Target, an AsnC/Lrp transcription regulator ligand-binding domain protein from Nitrosopumilus: MGVSYLLLTCAIHKNTEVANTIRKLSGVREAVPVHGAYDCIVKVEKSTPDDAIQFILSSIRPLDDIRNIITLHDAPPLIMKQNV

Starting nanobody: EVQLVESGGGTVQPGGSLRLSCEVSGTFWKIDLQGWDRQAPGKQRELVATIKSKGKITYADSVKGRFAISRDKDKNTVYLEMNNLKPEDTAVYYCDVFVKFGPPKVSEFSWGQGTQVTVSS

Predicted complex (target, then binder):
Amino acid sequence: MGVSYLLLTCAIHKNTEVANTIRKLSGVREAVPVHGAYDCIVKVEKSTPDDAIQFILSSIRPLDDIRNIITLHDAPPLIMKQNV
Amino acid sequence: EVQLVESGGGTVQPGGSLRLSCEVSGTFWKIDLQGWDRQAPGKQRELVATIKSKGKITYADSVKGRFAISRDKDKNTVYLEMNNLKPEDTAVYYCDVFVKFGPPKVSEFSWGQGTQVTVSS
Repeated sequence: MGVSYLLLTCAIHKNTEVANTIRKLSGVREAVPVHGAYDCIVKVEKSTPDDAIQFILSSIRPLDDIRNIITLHDAPPLIMKQNV
Repeated sequence: EVQLVESGGGTVQPGGSLRLSCEVSGTFWKIDLQGWDRQAPGKQRELVATIKSKGKITYADSVKGRFAISRDKDKNTVYLEMNNLKPEDTAVYYCDVFVKFGPPKVSEFSWGQGTQVTVSS
């Protein structure tokens, strides 16, 4: 129903490999390598903040080549702000 | 931004004990979860223990009954008491934190630089 976004930074030149690995995980709707302040954008099934934490701990943290993870909860598009 | 400082690592004989601590500082609204993971040489990182803001604790099967996670909310500090240590517990231990920033729905998962634990005779 709703979605959460993970914004990842990755080891240099690893964003495509990280995206490919994450795309195969259960609950991931999209994983896209990008260029800019972040290296990969991940769209996951609707979850509470607790569900996002559990997903990161169980499925994302064990992966190599990820340096940082930011989550945006209840954010349909990344360019839209809620409650302005 | 958050900063994490792990301490308490060292070298100990099999059967020994160590207590790790990790202080979280910086700008954030609240901590949702604190925890520990570890990485032994040549192995993947594995989760060791977590404690959620409401008190739920989780342990990896490999450390249950030997390790205890706790925290001091007033100091934003998480601890890992490690008892009956075994050579296979040798690893770099990382402190993990999940924090929220203000009322907006932005969270960050961060980890420290790690502290070495070595179990050898």

The site combines a helical face of the target (I53, I56, L57), a charged loop (R61, D64) and a strand (R67 to T71). The binder's CDR3 pairs its backbone with that strand, while binder D37 and D96 form salt bridges to target R61. Numbering is sequential along each chain, not by an antibody scheme. All structures and outcomes here are computational predictions, not measurements. Each variant mutates the incumbent, the best binder so far, and is compared with it.

## Variant 1

The mutations are K54->D, F98->V and V106->H. K54, in CDR2, has no steady contact. In CDR3, F98 packs against target I53 and I56, and V106 against target L72.

The variant's predicted hold is looser, so the incumbent stays. H106 keeps the contact, but V98 only grazes target L57, and binder K105 loses target H73. Lost packing may contribute.

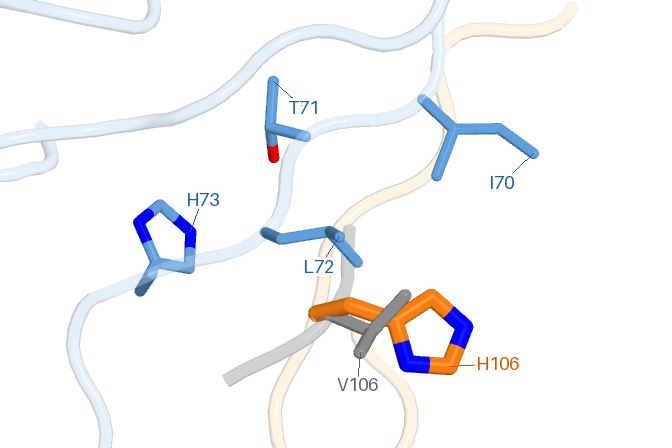
V106->H near target L72 and H73, with the old side chain gray, the new one orange and target residues blue. Dashes in these pictures mark polar contacts in a single prediction; the text follows the consensus of the predictions, so the two can differ.

## Variant 2

K54->D is paired with F109->V. F109 lies against target I56, L57, R61 and I69, sharing a backbone hydrogen bond with I69.

The variant is predicted to bind far more weakly and is dropped. No reliable pose emerges. Removing a central ring may leave a gap that nothing here fills.

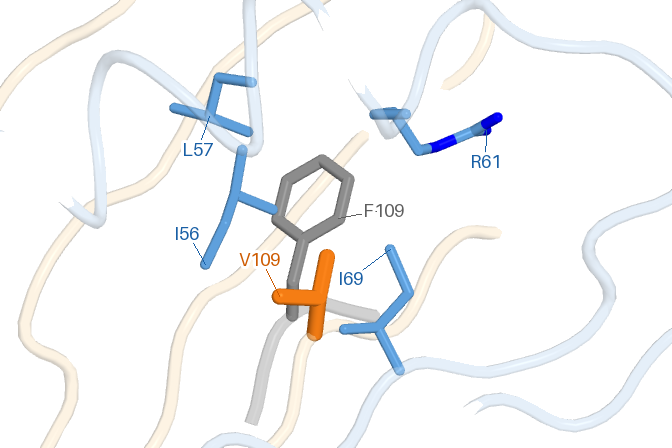
F109->V near target I56, L57, R61 and I69.

## Variant 3

The mutations are D96->E, S107->Y and F109->V. D96 pairs with target R61, S107 hydrogen-bonds to target T71, and F109 spans helix and strand.

The variant shows better predicted binding and becomes the incumbent. The pose shifts. Y107 keeps the T71 bonds, packs against target P49 and I53, and hydrogen-bonds to D50. V109 retains target I56 and the I69 backbone bond. E96 holds target R61 as binder D37 lets go, and binder Q39 reaches target D64. Tyrosine may replace the packing that valine gives up, though no mutation is isolated.

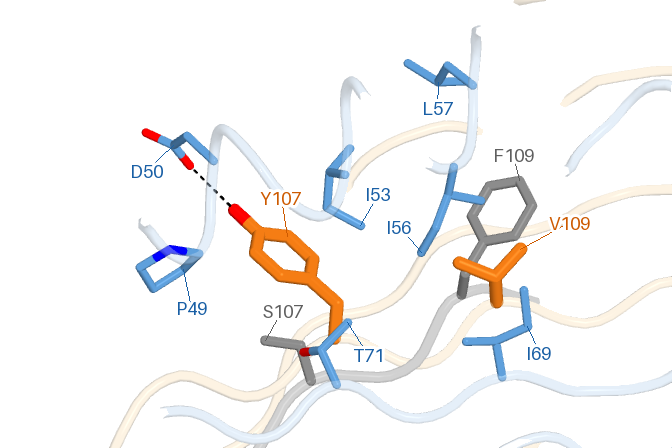
F109->V and S107->Y near target P49, D50, I53 and I56.

## Variant 4

F98->V, V109->W and S110->Y come together. F98 now touches target I53 and L57, V109 sits against target I56, and S110 hydrogen-bonds to target N68.

The modelled variant probably binds much less strongly and is discarded. It has no dependable pose, so crowding of the paired strands by the new rings is only a guess.

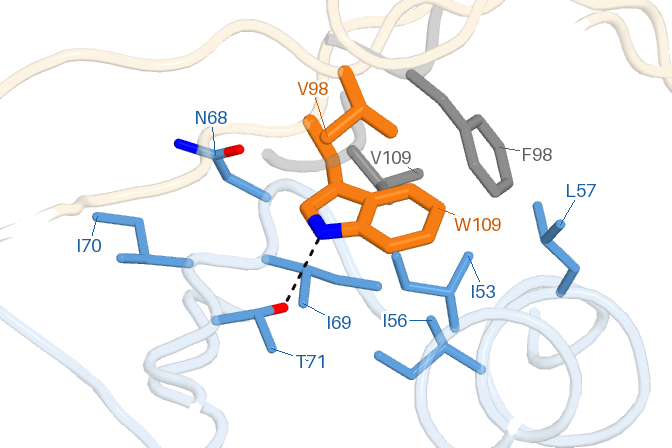
V109->W and F98->V near target I53, I56, L57 and I69.

## Variant 5

The mutations are K105->M and V106->A. K105 forms a salt bridge with target D50, while V106 brushes target I70 and T71.

Predicted binding deteriorates, and the incumbent stays. M105 finds no steady partner, A106 skims target T71, and binder Y107 loses its bond to target D50. Leaving that carboxylate unpartnered is a plausible cost.

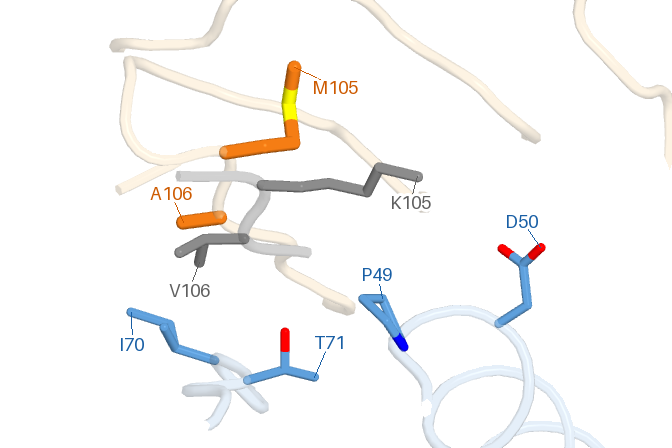
K105->M and V106->A near target D50, I70 and T71.

## Variant 6

F98->S and S110->D replace the ring against target I53 and L57 and the hydroxyl bonded to target N68.

The pair is predicted to be highly detrimental and is dropped. No trustworthy pose forms. Serine offers the helix's hydrocarbon side chains little, which may be part of the reason.

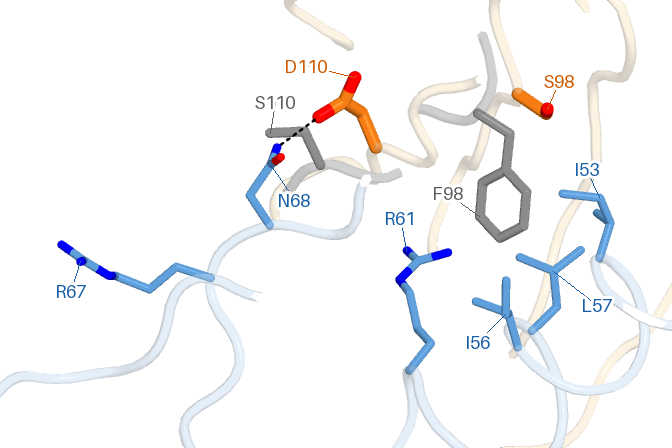
F98->S and S110->D near target I53, L57 and N68.

## Variant 7

The mutations are Y107->E and V109->A. Y107 links target P49, D50, I53 and T71, and V109 packs against target I56.

The predicted hold is much looser, leaving the incumbent in place. The pose is unresolved. Both mutations remove nonpolar surface, and glutamate might also repel target D50.

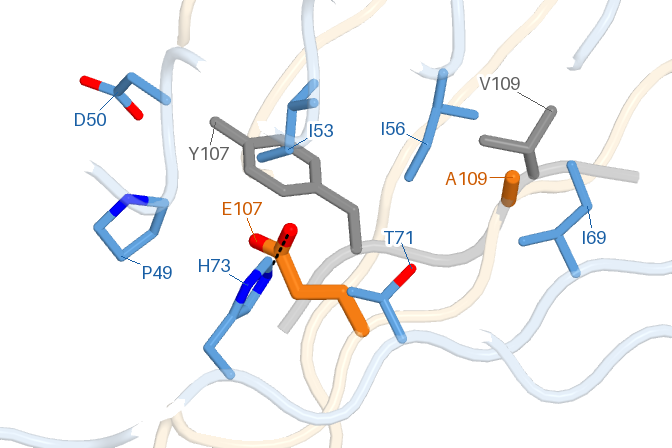
Y107->E and V109->A near target P49, D50, I53 and I56.

## Variant 8

D32->Y is paired with E108->F. D32, in CDR1, now has no steady contact. E108 lies against target N68 and I70 and hydrogen-bonds to N68.

The variant is predicted to bind more tightly and takes over as incumbent. Y32 hydrogen-bonds to target Q54, F108 covers target N68 and I70, and binder V106 settles against I70. A ring likely suits that isoleucine better than a carboxylate does, but either mutation could explain the gain.

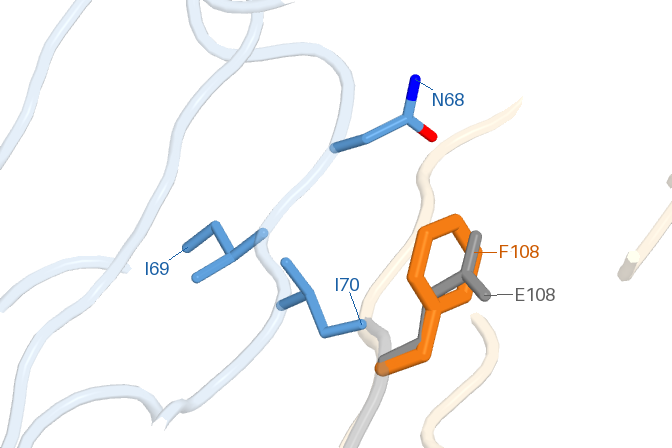
E108->F near target N68, I69 and I70.

## Variant 9

The mutations are F98->Q, Y107->I and F108->L. F98 touches target I53, I56 and L57, Y107 reaches target P49 and D50, and F108 covers target N68 and I70.

The variant shows poorer predicted binding and is set aside. Q98 makes only glancing contact, and L108 keeps just target I70. I107 packs along the helix but misses target P49 and D50, suggesting that nonpolar bulk alone cannot replace tyrosine's reach and hydroxyl.

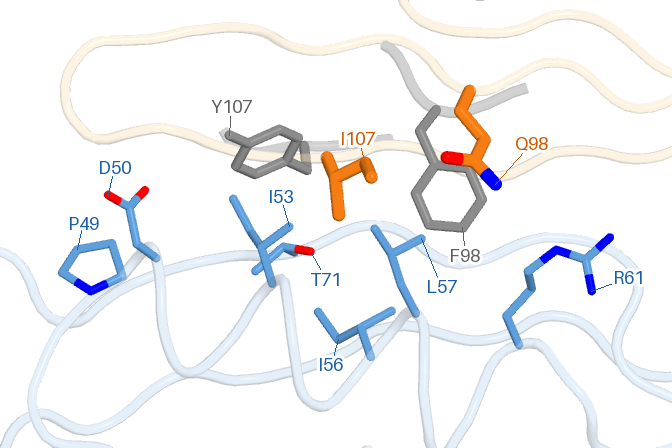
Y107->I and F98->Q near target P49, D50, I53 and L57.

## Variant 10

E96->D, Y107->P and V109->F restore two starting residues and introduce a proline. E96 pairs with target R61, Y107 bonds to target D50 and T71, and V109 touches target I56.

The modelled variant probably binds far less strongly, so the incumbent stays. D96 keeps the salt bridge. F109 spreads across target I53, I56 and L57, while binder F98 loses the latter two, as if the rings compete. P107, lacking both hydroxyl and backbone NH, loses target D50 and part of the bonding to T71.

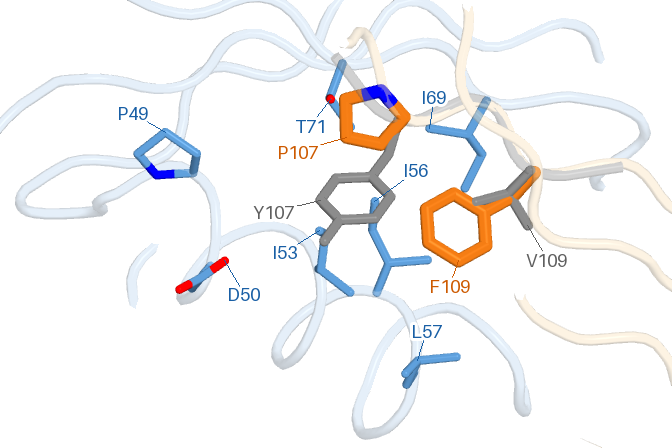
Y107->P and V109->F near target D50, I53, I56 and T71.

## Variant 11

The mutations are E96->L, F98->H and V106->T. E96 pairs with target R61, F98 lies on the helix, and V106 touches target I70.

Predicted binding deteriorates sharply, and the variant is dropped. No convincing pose appears. Leucine cannot balance the arginine's charge, and the other mutations put polar groups near isoleucines, so any could contribute.

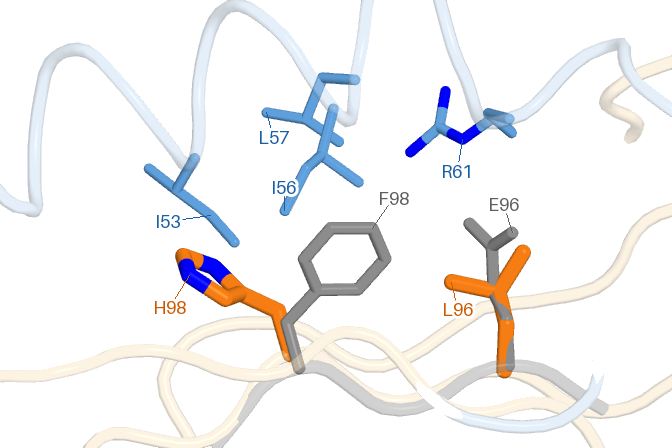
F98->H and E96->L near target I53, L57 and R61, with the variant laid onto the earlier design's pose.

## Variant 12

T58->Y, F98->V and V109->L come together. T58, in CDR2, has no steady contact, F98 touches target I53, I56 and L57, and V109 touches I56.

The set is predicted to be strongly detrimental and is discarded. Y58 finds no partner, V98 keeps only target I53, and L109 packs against target I56 and I69. Binder K105 and Y107 both lose their bonds to target D50, perhaps because the larger leucine nudges the loop.

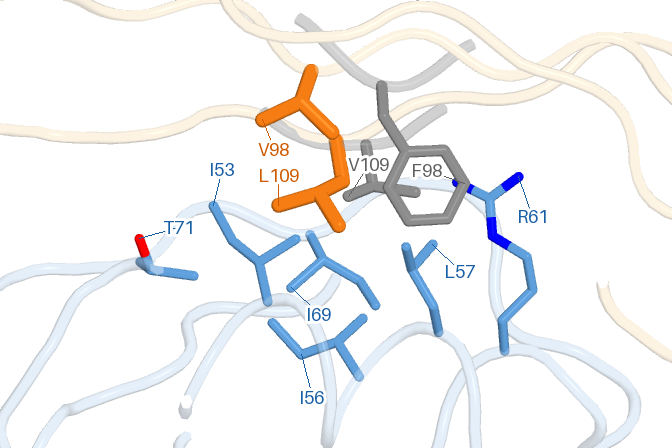
V109->L and F98->V near target I53, I56 and I69.

## Variant 13

F98->V is paired with F101->L. F98 covers target I53, I56 and L57, while F101, also in CDR3, has no steady contact.

The predicted hold is firmer, making this the incumbent. V98 keeps only target I53, but L101 joins the nonpolar cluster around target I70, which may outweigh the lost helix contacts. F98->V also appears in earlier losing variants, so its company evidently matters.

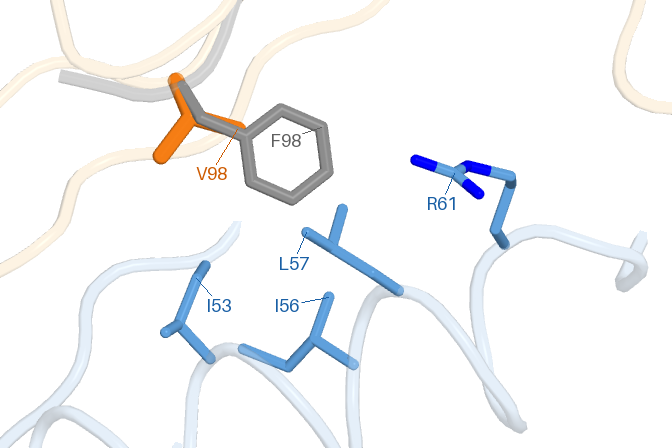
F98->V near target I53, I56 and L57.

## Variant 14

The mutations are K54->D, T58->N and P103->R. None of the old residues touches the target steadily.

Variant and incumbent are predicted to bind about equally, and the incumbent stays. The new residues find no partners either, which probably explains why even charge changes pass unnoticed.

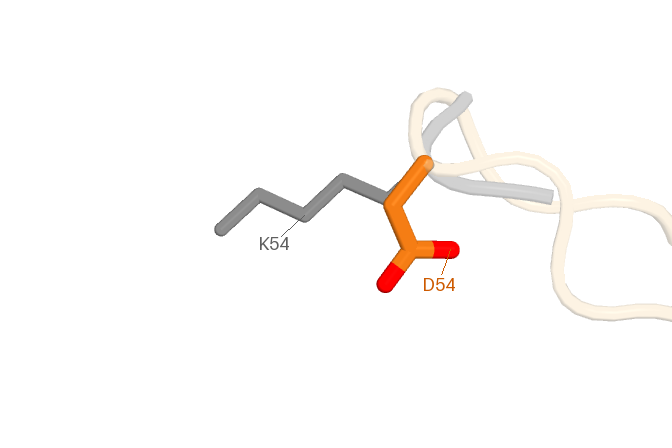
K54->D, with no target residue close enough to be drawn.

## Variant 15

E96->W and F108->T replace the glutamate paired with target R61 and the ring over target N68 and I70.

The variant shows poorer predicted binding and is dropped. W96 packs against target L57 and R61, leaving the salt bridge to binder D37. T108 touches only target I70, and binder V109 loses target I56. The added packing apparently fails to cover these losses.

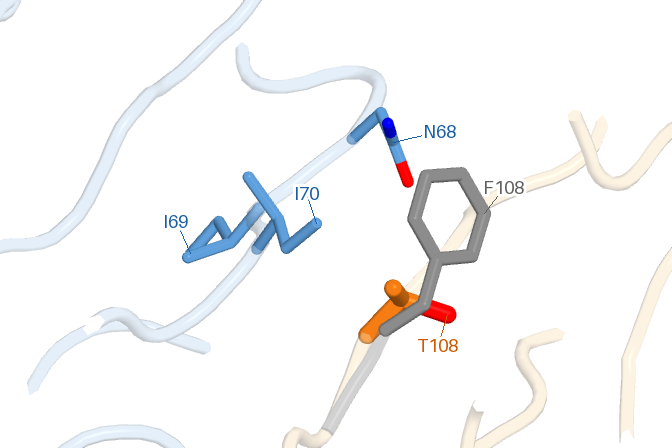
F108->T near target N68, I69 and I70.

## Variant 16

The mutations are F28->G and V106->N. F28, in CDR1, has no steady contact, and V106 touches target I70.

The modelled variant probably binds about as strongly, so the incumbent stays. N106 packs against target T71 and hydrogen-bonds to its backbone, while binder V109 loses target I56. The gains and losses may cancel.

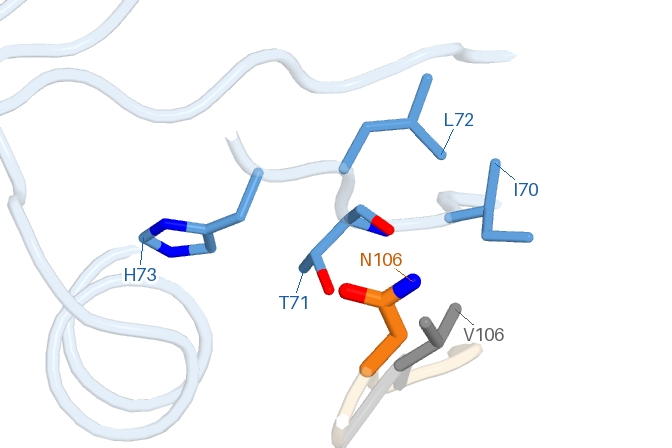
V106->N near target I70 and T71.

## Variant 17

K105->G is paired with V109->F. K105 packs against target P49 and pairs with D50, and V109 touches target I56.

Predicted binding deteriorates, and the variant is discarded. G105 makes backbone hydrogen bonds to target T71 and H73, and F109 packs broadly across helix and strand. However, binder V98 loses target I53, and binder Y107 loses target P49 and D50. Broader central packing seems not to repay losing D50's partners.

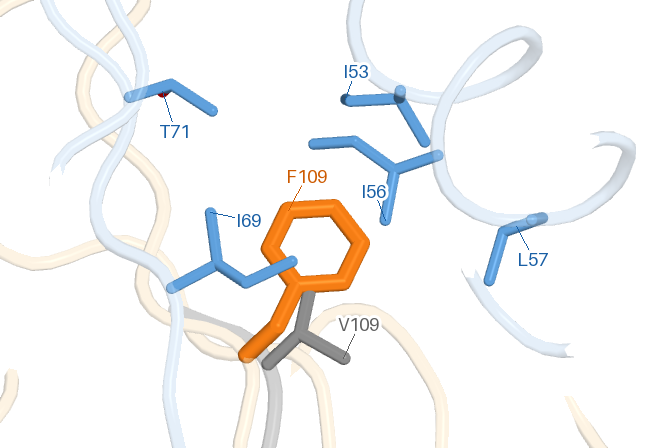
V109->F near target I53, I56, L57 and I69.

## Variant 18

E96->D and L101->A shorten the side chains that meet target R61 and I70, respectively.

The pair is predicted to be highly detrimental and is dropped. D96 keeps the salt bridge, but A101 loses contact and the pose shifts, pulling binder Q39 and L47 off target D64 and R61. Side-chain length may help set the docking position.

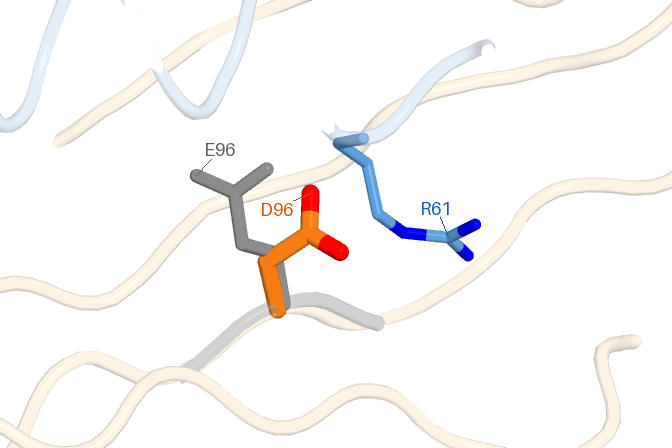
E96->D near target R61, with the old binder laid onto the new pose.

## Variant 19

The mutations are L101->Q, Y107->N and F108->R. L101 and F108 pack against target I70, and Y107 links target P49, D50, I53 and T71.

The predicted hold is far looser, so the incumbent stays. The pose shifts, Q101 loses contact, N107 keeps only target T71, and R108 only target I70. Polar replacements probably cover the nonpolar patches poorly.

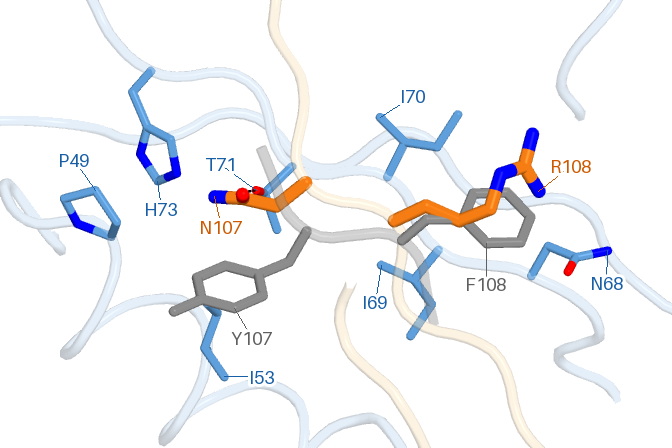
Y107->N and F108->R near target P49, I53, I70 and T71.

## What this target wants

The best design is variant 13, which carries D32->Y, D96->E, F98->V, F101->L, S107->Y, E108->F and F109->V. Its modelled interface is confident, and its predicted binding is far better than the start's.

Final sequence: EVQLVESGGGTVQPGGSLRLSCEVSGTFWKIYLQGWDRQAPGKQRELVATIKSKGKITYADSVKGRFAISRDKDKNTVYLEMNNLKPEDTAVYYCEVVVKLGPPKVYFVSWGQGTQVTVSS

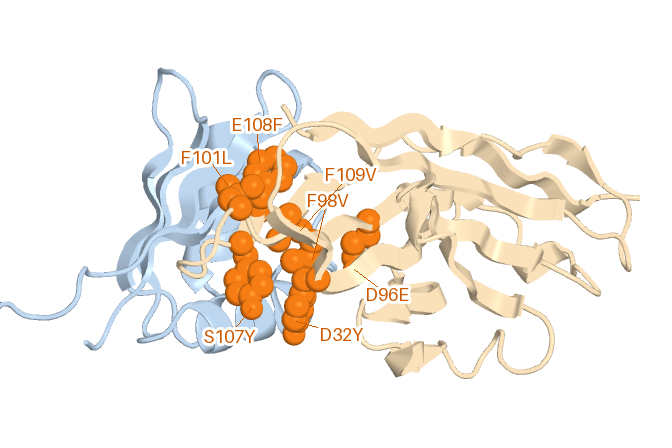
The final complex, target pale blue and binder pale orange, with side chains that differ from the start as orange spheres.

Every variant changes several residues, so these preferences are inferences. The predictions favor a CDR3 whose backbone pairs with target R67, I69 and T71 through binder W111, V109 and Y107. Around that pairing, they favor binder Y107 and K105 for target P49 and D50, and binder E96 for target R61. Nonpolar L101 and F108 on the binder cover target I70, while compact valines at 98 and 109 meet target I53 and I56. Binder Y32 adds a hydrogen bond to target Q54.

Binder positions 28, 54, 58, 103 and 106 appear more tolerant. The predictions disfavor enlarging binder 109 beside Y107, replacing that tyrosine, removing the charge at 96 or 105, and putting small or polar residues at 101 and 108.